Mutating a minibinder against a Dyadobacter fermentans protein

A phenylalanine, the only aromatic residue of the binding site, sat on a target helix near two glutamates, a valine and a loop methionine. The target was a putative restriction endonuclease domain-containing protein from Dyadobacter fermentans, possibly just one domain of it, and the binder was a 63-residue minibinder. All structures and binding effects were computed rather than measured, and may be mistaken.

Target sequence: MPRTLKTVTPMSEDEFFEFCQVNDTLEFERDSHGNIIVMSPTTMSTSSLNFRIGGVMFKWFEQTGLGEFLDSSSGFTLPNGAVRSPDISWVSPERLINLDEEEREKFAHVCPDFVVEIRSKSDSKQYVLEKMTEYIQNGTRLGWMVDRFDRKVYVFREDGSVSTEDFDAVLSGENVLPGLTVDLGTLLKQPKS

Starting binder: MKKKLYRIFIVFKLRGNPDVYLAVLQRVVSSEEEIREVVENFARERPAIIEIGYSALLKKVIN

Computed backbone of the complex, before any changes:
Amino acid sequence: MPRTLKTVTPMSEDEFFEFCQVNDTLEFERDSHGNIIVMSPTTMSTSSLNFRIGGVMFKWFEQTGLGEFLDSSSGFTLPNGAVRSPDISWVSPERLINLDEEEREKFAHVCPDFVVEIRSKSDSKQYVLEKMTEYIQNGTRLGWMVDRFDRKVYVFREDGSVSTEDFDAVLSGENVLPGLTVDLGTLLKQPKS
Amino acid sequence: MKKKLYRIFIVFKLRGNPDVYLAVLQRVVSSEEEIREVVENFARERPAIIEIGYSALLKKVIN
Repeated sequence: MPRTLKTVTPMSEDEFFEFCQVNDTLEFERDSHGNIIVMSPTTMSTSSLNFRIGGVMFKWFEQTGLGEFLDSSSGFTLPNGAVRSPDISWVSPERLINLDEEEREKFAHVCPDFVVEIRSKSDSKQYVLEKMTEYIQNGTRLGWMVDRFDRKVYVFREDGSVSTEDFDAVLSGENVLPGLTVDLGTLLKQPKS
Repeated sequence: MKKKLYRIFIVFKLRGNPDVYLAVLQRVVSSEEEIREVVENFARERPAIIEIGYSALLKKVIN
């Protein structure tokens, strides 16, 4: 379980945003019950994989010009009130059109169409799987949970289904990111020594 | 002295409890030293507190 801060009284969205800004050497999420979650620093292994996946997705973005990819620095206010910062996210043009400039400067009230979460050692598998279910229930259409420790990817779809792939799979953006493919076997190769 | 409105975030732990708590206060003070007094009074009223820290945000200057 991640480290949490229990609020004595419910915090407003503005109070939470200000708390994050005053304590800007740390990263926080907020669950749907208002508990503040202190995020662990990213390891080199997790950061490297995140960067490699992001690179393939950026190539897709360069070719299509569709939507917006965001890294783990972005916080999203979900319909259930949670504030989450997935490792990689994509917001469709259809959802971006509803955001004004003020929203874009805060934890925008939008659920990404696509998310990737890479499980860190400090998080239980069950916790991250539950977070993926939360994304789907709040409007995410496709999600990947990459588990380096089980060596599996859990694929979450908007119909509520969850399938698994091994680390030699080619992941597909399906109808959400048409034409996107990510070859995990290639991305997981060790650098030459 | 000018009066200032601060939002004060107090983080604390209680004896025998693994959870970490966060309280939000808003106070008008004449100096930053008074913010420390607010936090000290918060702790005095709650003797189960074994660790305490705070951060503060200036909201506005009043006079």

The binder's second strand made backbone hydrogen bonds with target Lys6 and Val8, while its first and third strands presented side chains to the helix. Each candidate was made from the running best, initially this starting design.

The first candidate was Phe9Leu + Phe12Ala, both on the first strand. Binder Phe9 had rested against target Met11, Glu18 and Phe19, and binder Phe12 against target Val8. The variant was predicted to associate far less readily than the running best and was dropped. No reliable binding position emerged. Both mutations removed nonpolar surface, so either could have been responsible.

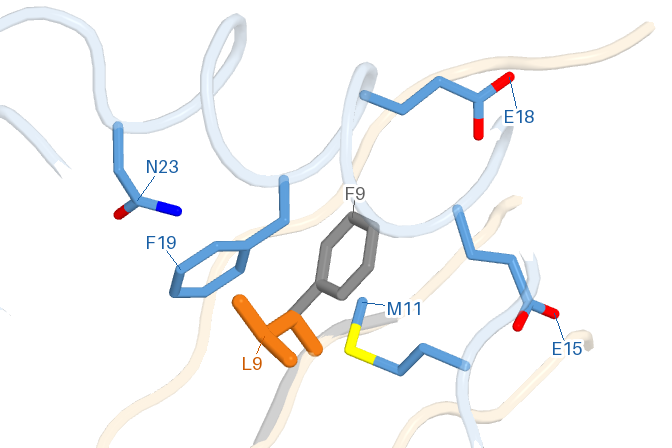
Phe9Leu laid onto the earlier pose near target Met11, Glu18 and Phe19, with the old side chain gray, the new one orange and target residues blue. Each close-up shows one of several predicted models, with close polar atoms joined by dashes; the description keeps to bonds found in a majority of the models.

In Phe9Asp + Leu22Ile + Ser55Ala, the binder's Phe9 changed along with Leu22, which paired with the target backbone and touched Met11 and Phe19, and third-strand Ser55, which hydrogen-bonded to target Asn23. Predicted affinity decreased sharply. The complex was uncertain, but burying a carboxylate near target glutamates would probably have been costly.

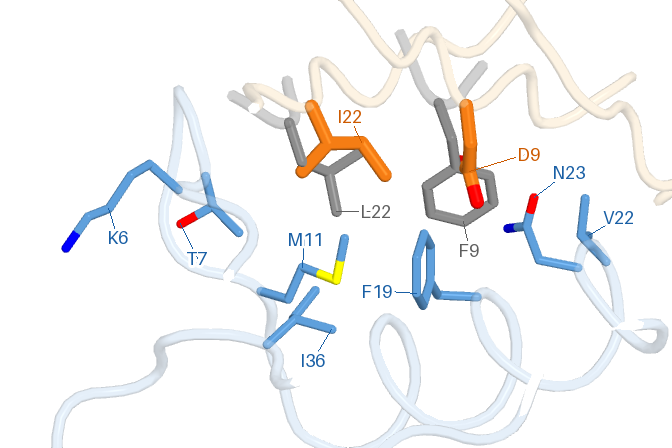
Leu22Ile and Phe9Asp with target Lys6, Met11 and Phe19.

Val20Ile + Val24Thr altered the second strand. Binder Val20 had touched target Leu5 and bonded to the Lys6 backbone, while binder Val24 had touched target Met11 and Glu15. For this pair, modelled binding improved, and it became the running best. Ile20 kept the same contacts, and Thr24 retained only Glu15. The larger isoleucine may have fitted Leu5 better, or threonine's hydroxyl may have suited an acidic neighbor.

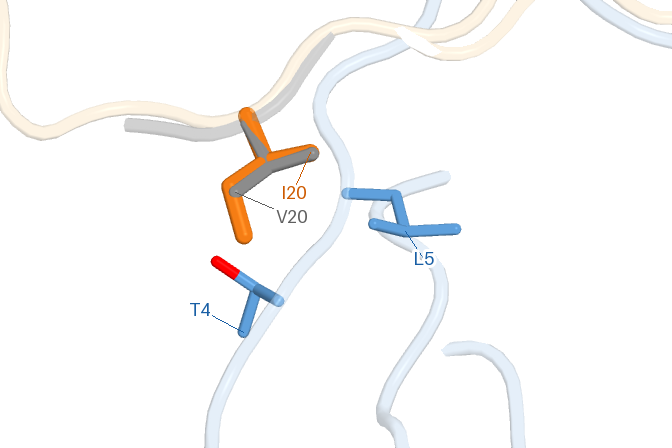
Val20Ile beside target Thr4 and Leu5.

Arg7Asn + Leu57Tyr replaced a first-strand arginine that lay against target Glu15 and formed a salt bridge with Glu18, and a third-strand leucine that also touched Glu18. With these mutations, binding was expected to be stronger, and both were carried forward. Asn7 hydrogen-bonded to Glu18, and Tyr57 spread across target Glu18, Gln21 and Val22. Wider coverage of the helix may have outweighed the lost salt bridge, although neither mutation was tried alone.

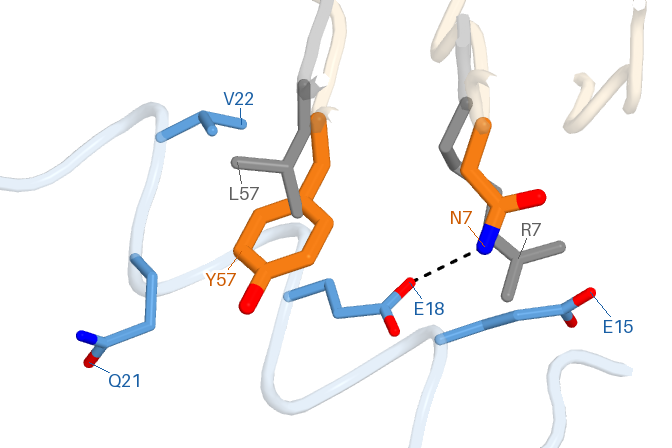
Leu57Tyr and Arg7Asn with target Glu15, Glu18, Gln21 and Val22.

Asn7Tyr + Phe9His changed that hydrogen-bonding asparagine and the phenylalanine, which now touched target Met11, Glu15, Glu18, Phe19 and Val22. The candidate was computed to associate much less readily. His9 reached only Phe19, and Tyr7 merely grazed the glutamates. Binder Gln26 gained a hydrogen bond to Glu15, but binder Leu22, Thr24 and Ser55 lost their respective contacts with target Met11, Glu15 and Asn23. A smaller, more polar ring at position 9 may have loosened the surrounding interface.

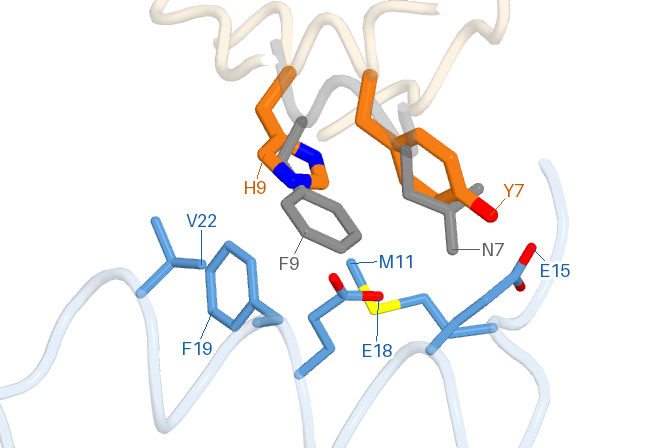
Phe9His and Asn7Tyr with target Met11, Glu15, Glu18 and Phe19.

Asn7Asp + Phe12Tyr involved the binder's hydrogen bond to target Glu18 and its ring against target Val8. Modelled affinity fell steeply, and the binder could not be placed with confidence. Aspartate could not donate that bond and probably repelled the glutamates, though tyrosine's added hydroxyl may also have mattered.

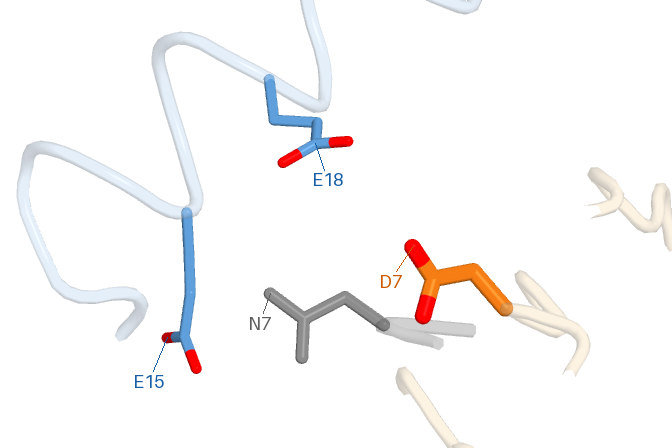
Asn7Asp beside target Glu15 and Glu18.

Tyr21His + Tyr57Phe exchanged two binder tyrosines, the first lying on target Lys6 and the second on Glu18, Gln21 and Val22. The predicted consequence was much worse binding. Without a dependable structure, the contacts could not show whether the smaller ring at 21 or the missing hydroxyl at 57 mattered more.

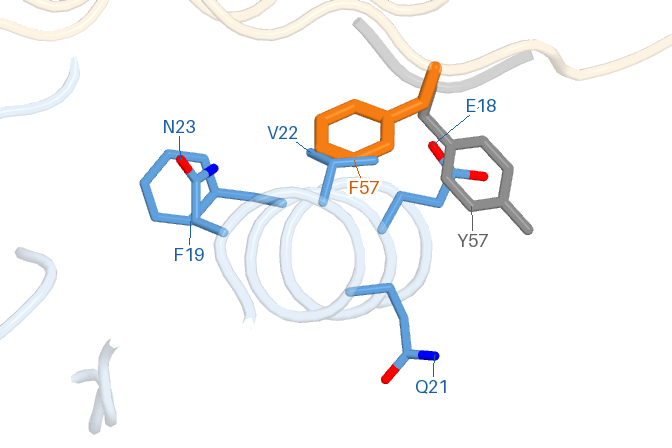
Tyr57Phe laid onto the earlier pose near target Glu18, Gln21 and Val22.

Phe9Arg + Asp19Gln + Tyr21Gln replaced the ring facing the helix and two binder residues touching target Lys6, including the loop aspartate that formed a salt bridge with it. Had these been adopted, binding would have been severely compromised, according to the prediction. No clear arrangement emerged. Arginine brought charge to a largely nonpolar patch while glutamine removed a charge pair, and both were plausible costs.

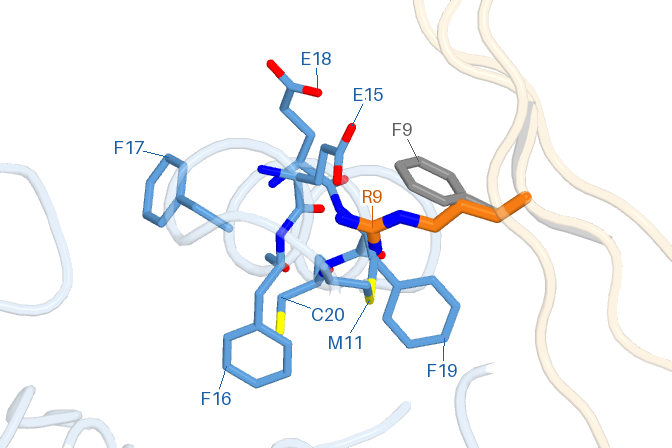
Phe9Arg laid onto the earlier pose near target Met11, Glu15, Glu18 and Phe19.

Phe9Ile + Leu22Val + Ser55Tyr changed both binder residues covering target Met11 and Phe19, plus the serine against target Val22 and Asn23. Predicted association was far poorer than for the running best, with no trustworthy complex. The smaller, beta-branched side chains may have underfilled the patch, and tyrosine may have crowded the serine's place.

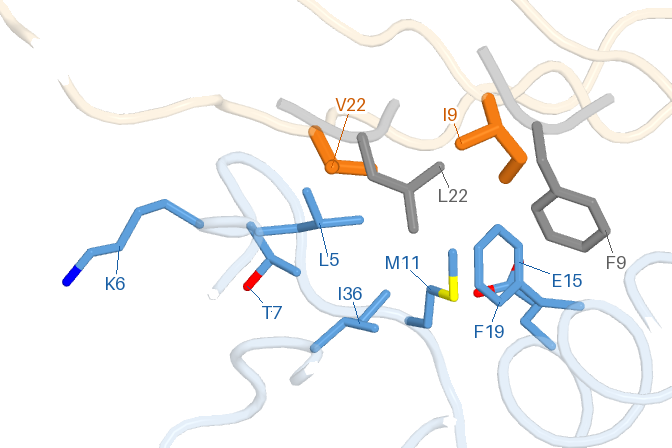
Leu22Val and Phe9Ile with target Leu5, Lys6, Met11 and Phe19.

Phe12Leu + Ser55Leu put leucines where the binder had touched target Val8 and hydrogen-bonded to Asn23. Computed affinity decreased greatly, and the binding position was unresolved. Leucine had no hydroxyl to offer Asn23, a possible cause alongside the lost ring at 12.

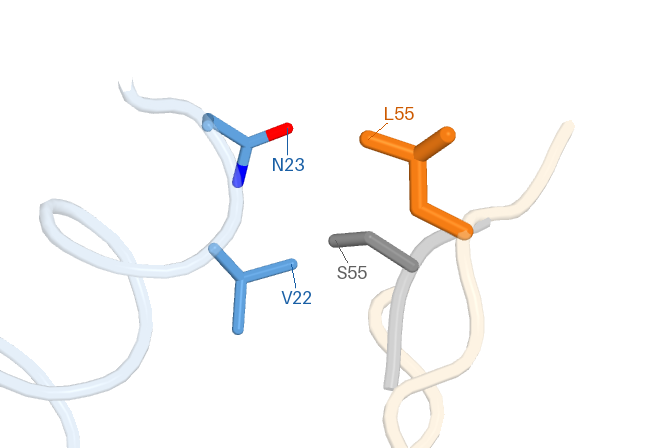
Ser55Leu beside target Val22 and Asn23.

In Asn7Arg + Ile20Leu + Tyr57Lys, the old asparagine had bonded to target Glu18, the isoleucine had touched target Arg3 and Leu5, and the tyrosine had spanned the helix. Here, modelled binding worsened markedly. Arg7 formed salt bridges with Glu15 and Glu18, and Leu20 kept its predecessor's contacts, but Lys57 touched only Val22. The new charge pairs apparently could not offset the lost ring or the altered shape at 20.

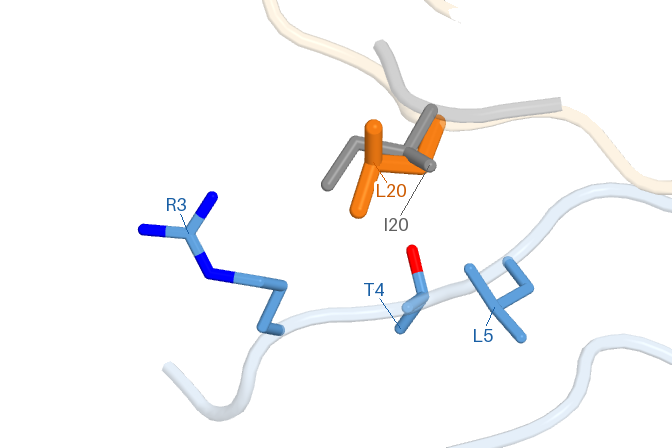
Ile20Leu with target Arg3, Thr4 and Leu5.

Phe12Tyr + Tyr21Phe + Ser55Leu added a hydroxyl to the ring on target Val8 and removed those of the residues contacting target Lys6 and Asn23. If made, these mutations were expected to weaken binding greatly. The partners found no convincing fit. Losing the serine's hydrogen bond was again one possible reason.

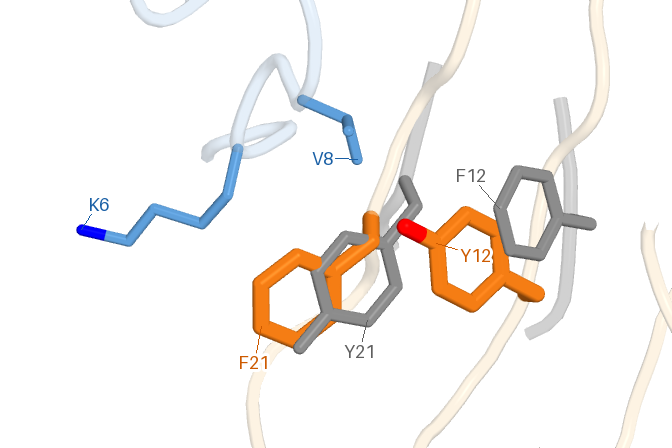
Tyr21Phe and Phe12Tyr with target Lys6 and Val8.

Ser30Arg + Glu34Asp + Gly53Ser fell in a binder loop, the first helix and the third strand, at positions without lasting target contact. The variant was predicted to associate more readily and became the running best. The new residues made no steady contact either, so the interface did not explain the gain.

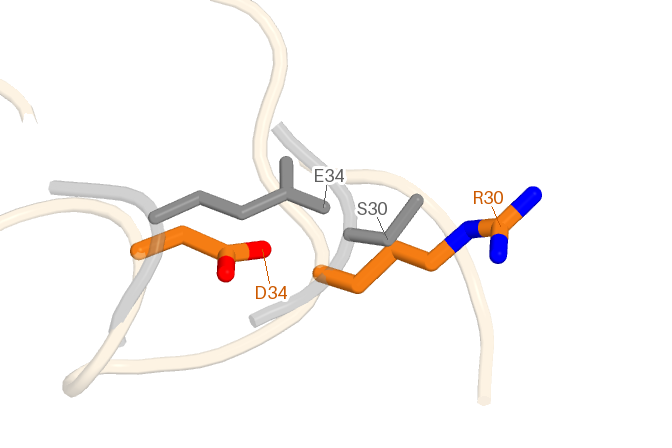
Ser30Arg and Glu34Asp, with no target residue near enough to be drawn.

Phe9Val + Asp19Lys + Ala56Glu altered the ring on the helix, the salt-bridge partner of target Lys6 and a third-strand alanine that brushed target Val22. Predicted affinity dropped far below that of the running best, and the complex was poorly defined. Valine was probably too small, and the new lysine may have repelled Lys6.

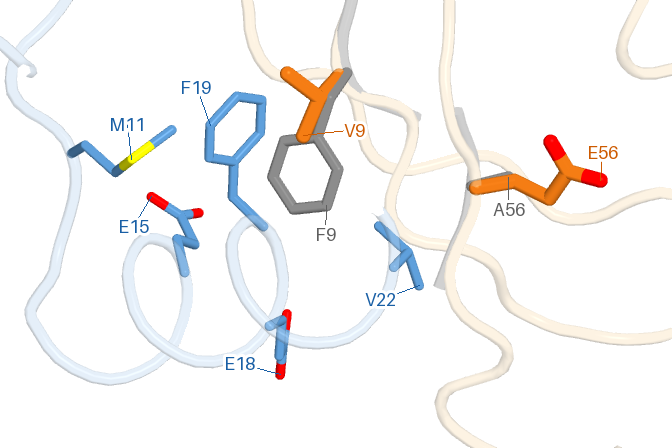
Phe9Val and Ala56Glu laid onto the earlier pose near target Met11, Glu18, Phe19 and Val22.

Phe9Thr + Ala56Gly shrank the same helix-facing phenylalanine and the alanine near target Val22. The computed result was a large loss of binding, with no reliable placement. Threonine probably covered too little nonpolar surface, and glycine may have destabilized the strand.

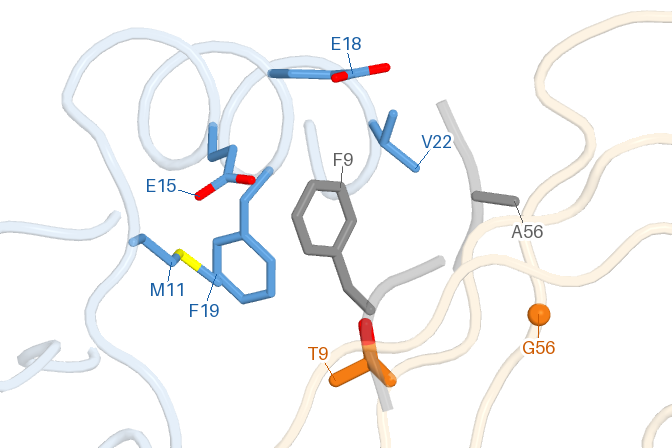
Phe9Thr and Ala56Gly with target Met11, Glu18, Phe19 and Val22.

Ile20Ser + Thr24Val + Tyr57Lys replaced the binder residues lying on target Arg3 and Leu5, on Glu15, and on Glu18, Gln21 and Val22, respectively. With these in place, binding was predicted to suffer badly. Ser20 kept the backbone bond to Lys6 but lost the packing, although binder Val11 now reached Leu5. Val24 traded Glu15 for Met11, and Lys57 missed Gln21. Reduced packing at 20 and 57 seemed a likely cause.

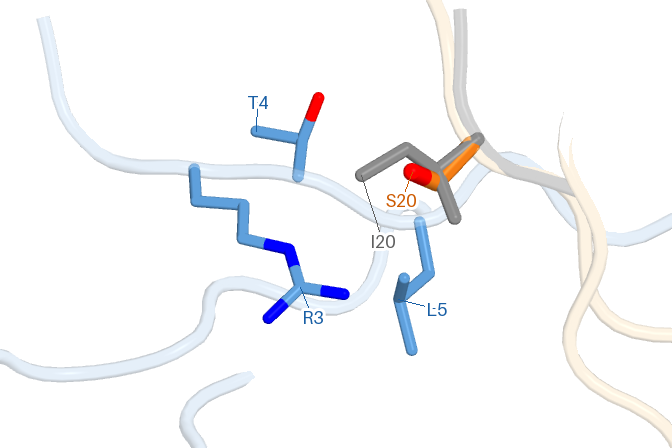
Ile20Ser with target Arg3, Thr4 and Leu5.

Val11Ala + Leu22Tyr changed a first-strand valine that lightly touched target Leu5 and Phe19, and the strand-pairing leucine over target Met11 and Phe19. The variant was modelled as associating far less readily, and its position was uncertain. Tyrosine may have been too bulky to let the strands pair, though the alanine's share was unknown.

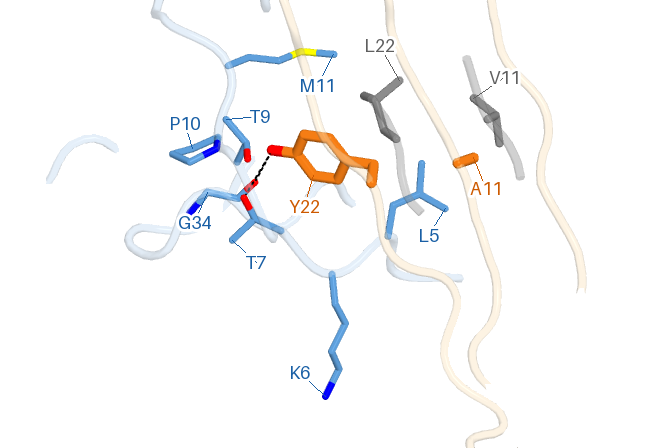
Leu22Tyr and Val11Ala with target Leu5, Lys6, Thr7 and Met11.

The best design overall carried Arg7Asn + Val20Ile + Val24Thr + Ser30Arg + Glu34Asp + Gly53Ser + Leu57Tyr. It was predicted to bind far better than the start, through a confidently modelled interface.

Final binder: MKKKLYNIFIVFKLRGNPDIYLATLQRVVRSEEDIREVVENFARERPAIIEISYSAYLKKVIN

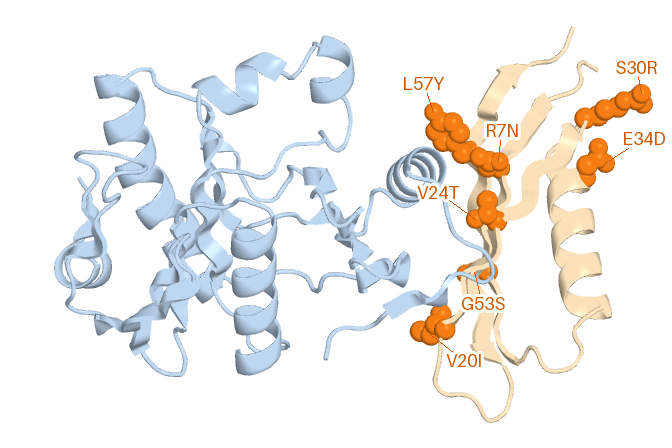
The whole final complex, with the target pale blue, the binder pale orange and side chains that differ from the start as orange spheres.

For this target, the predictions favored a strand that paired with Lys6 and Val8 through binder positions 20 and 22, with isoleucine at 20 against target Leu5. Over target Met11 and Phe19 they favored phenylalanine at binder position 9 and leucine at 22. Along the helix they favored tyrosine at 57 and small polar residues at 7, 24 and 55, facing target Glu18, Glu15 and the adjoining Asn23. Binder Phe12 on target Val8, binder Asp19 and Tyr21 on target Lys6, and the unvaried salt bridge from binder Lys59 to target Glu18 supported this arrangement.

The changes to avoid, as predicted, were smaller or charged residues at binder position 9, a different shape at 22, bulk at 55, lysine at 57, and like charges facing the target's glutamates or Lys6. Because every candidate combined mutations, each preference remained an inference, best supported at position 9, where every replacement accompanied a large predicted loss.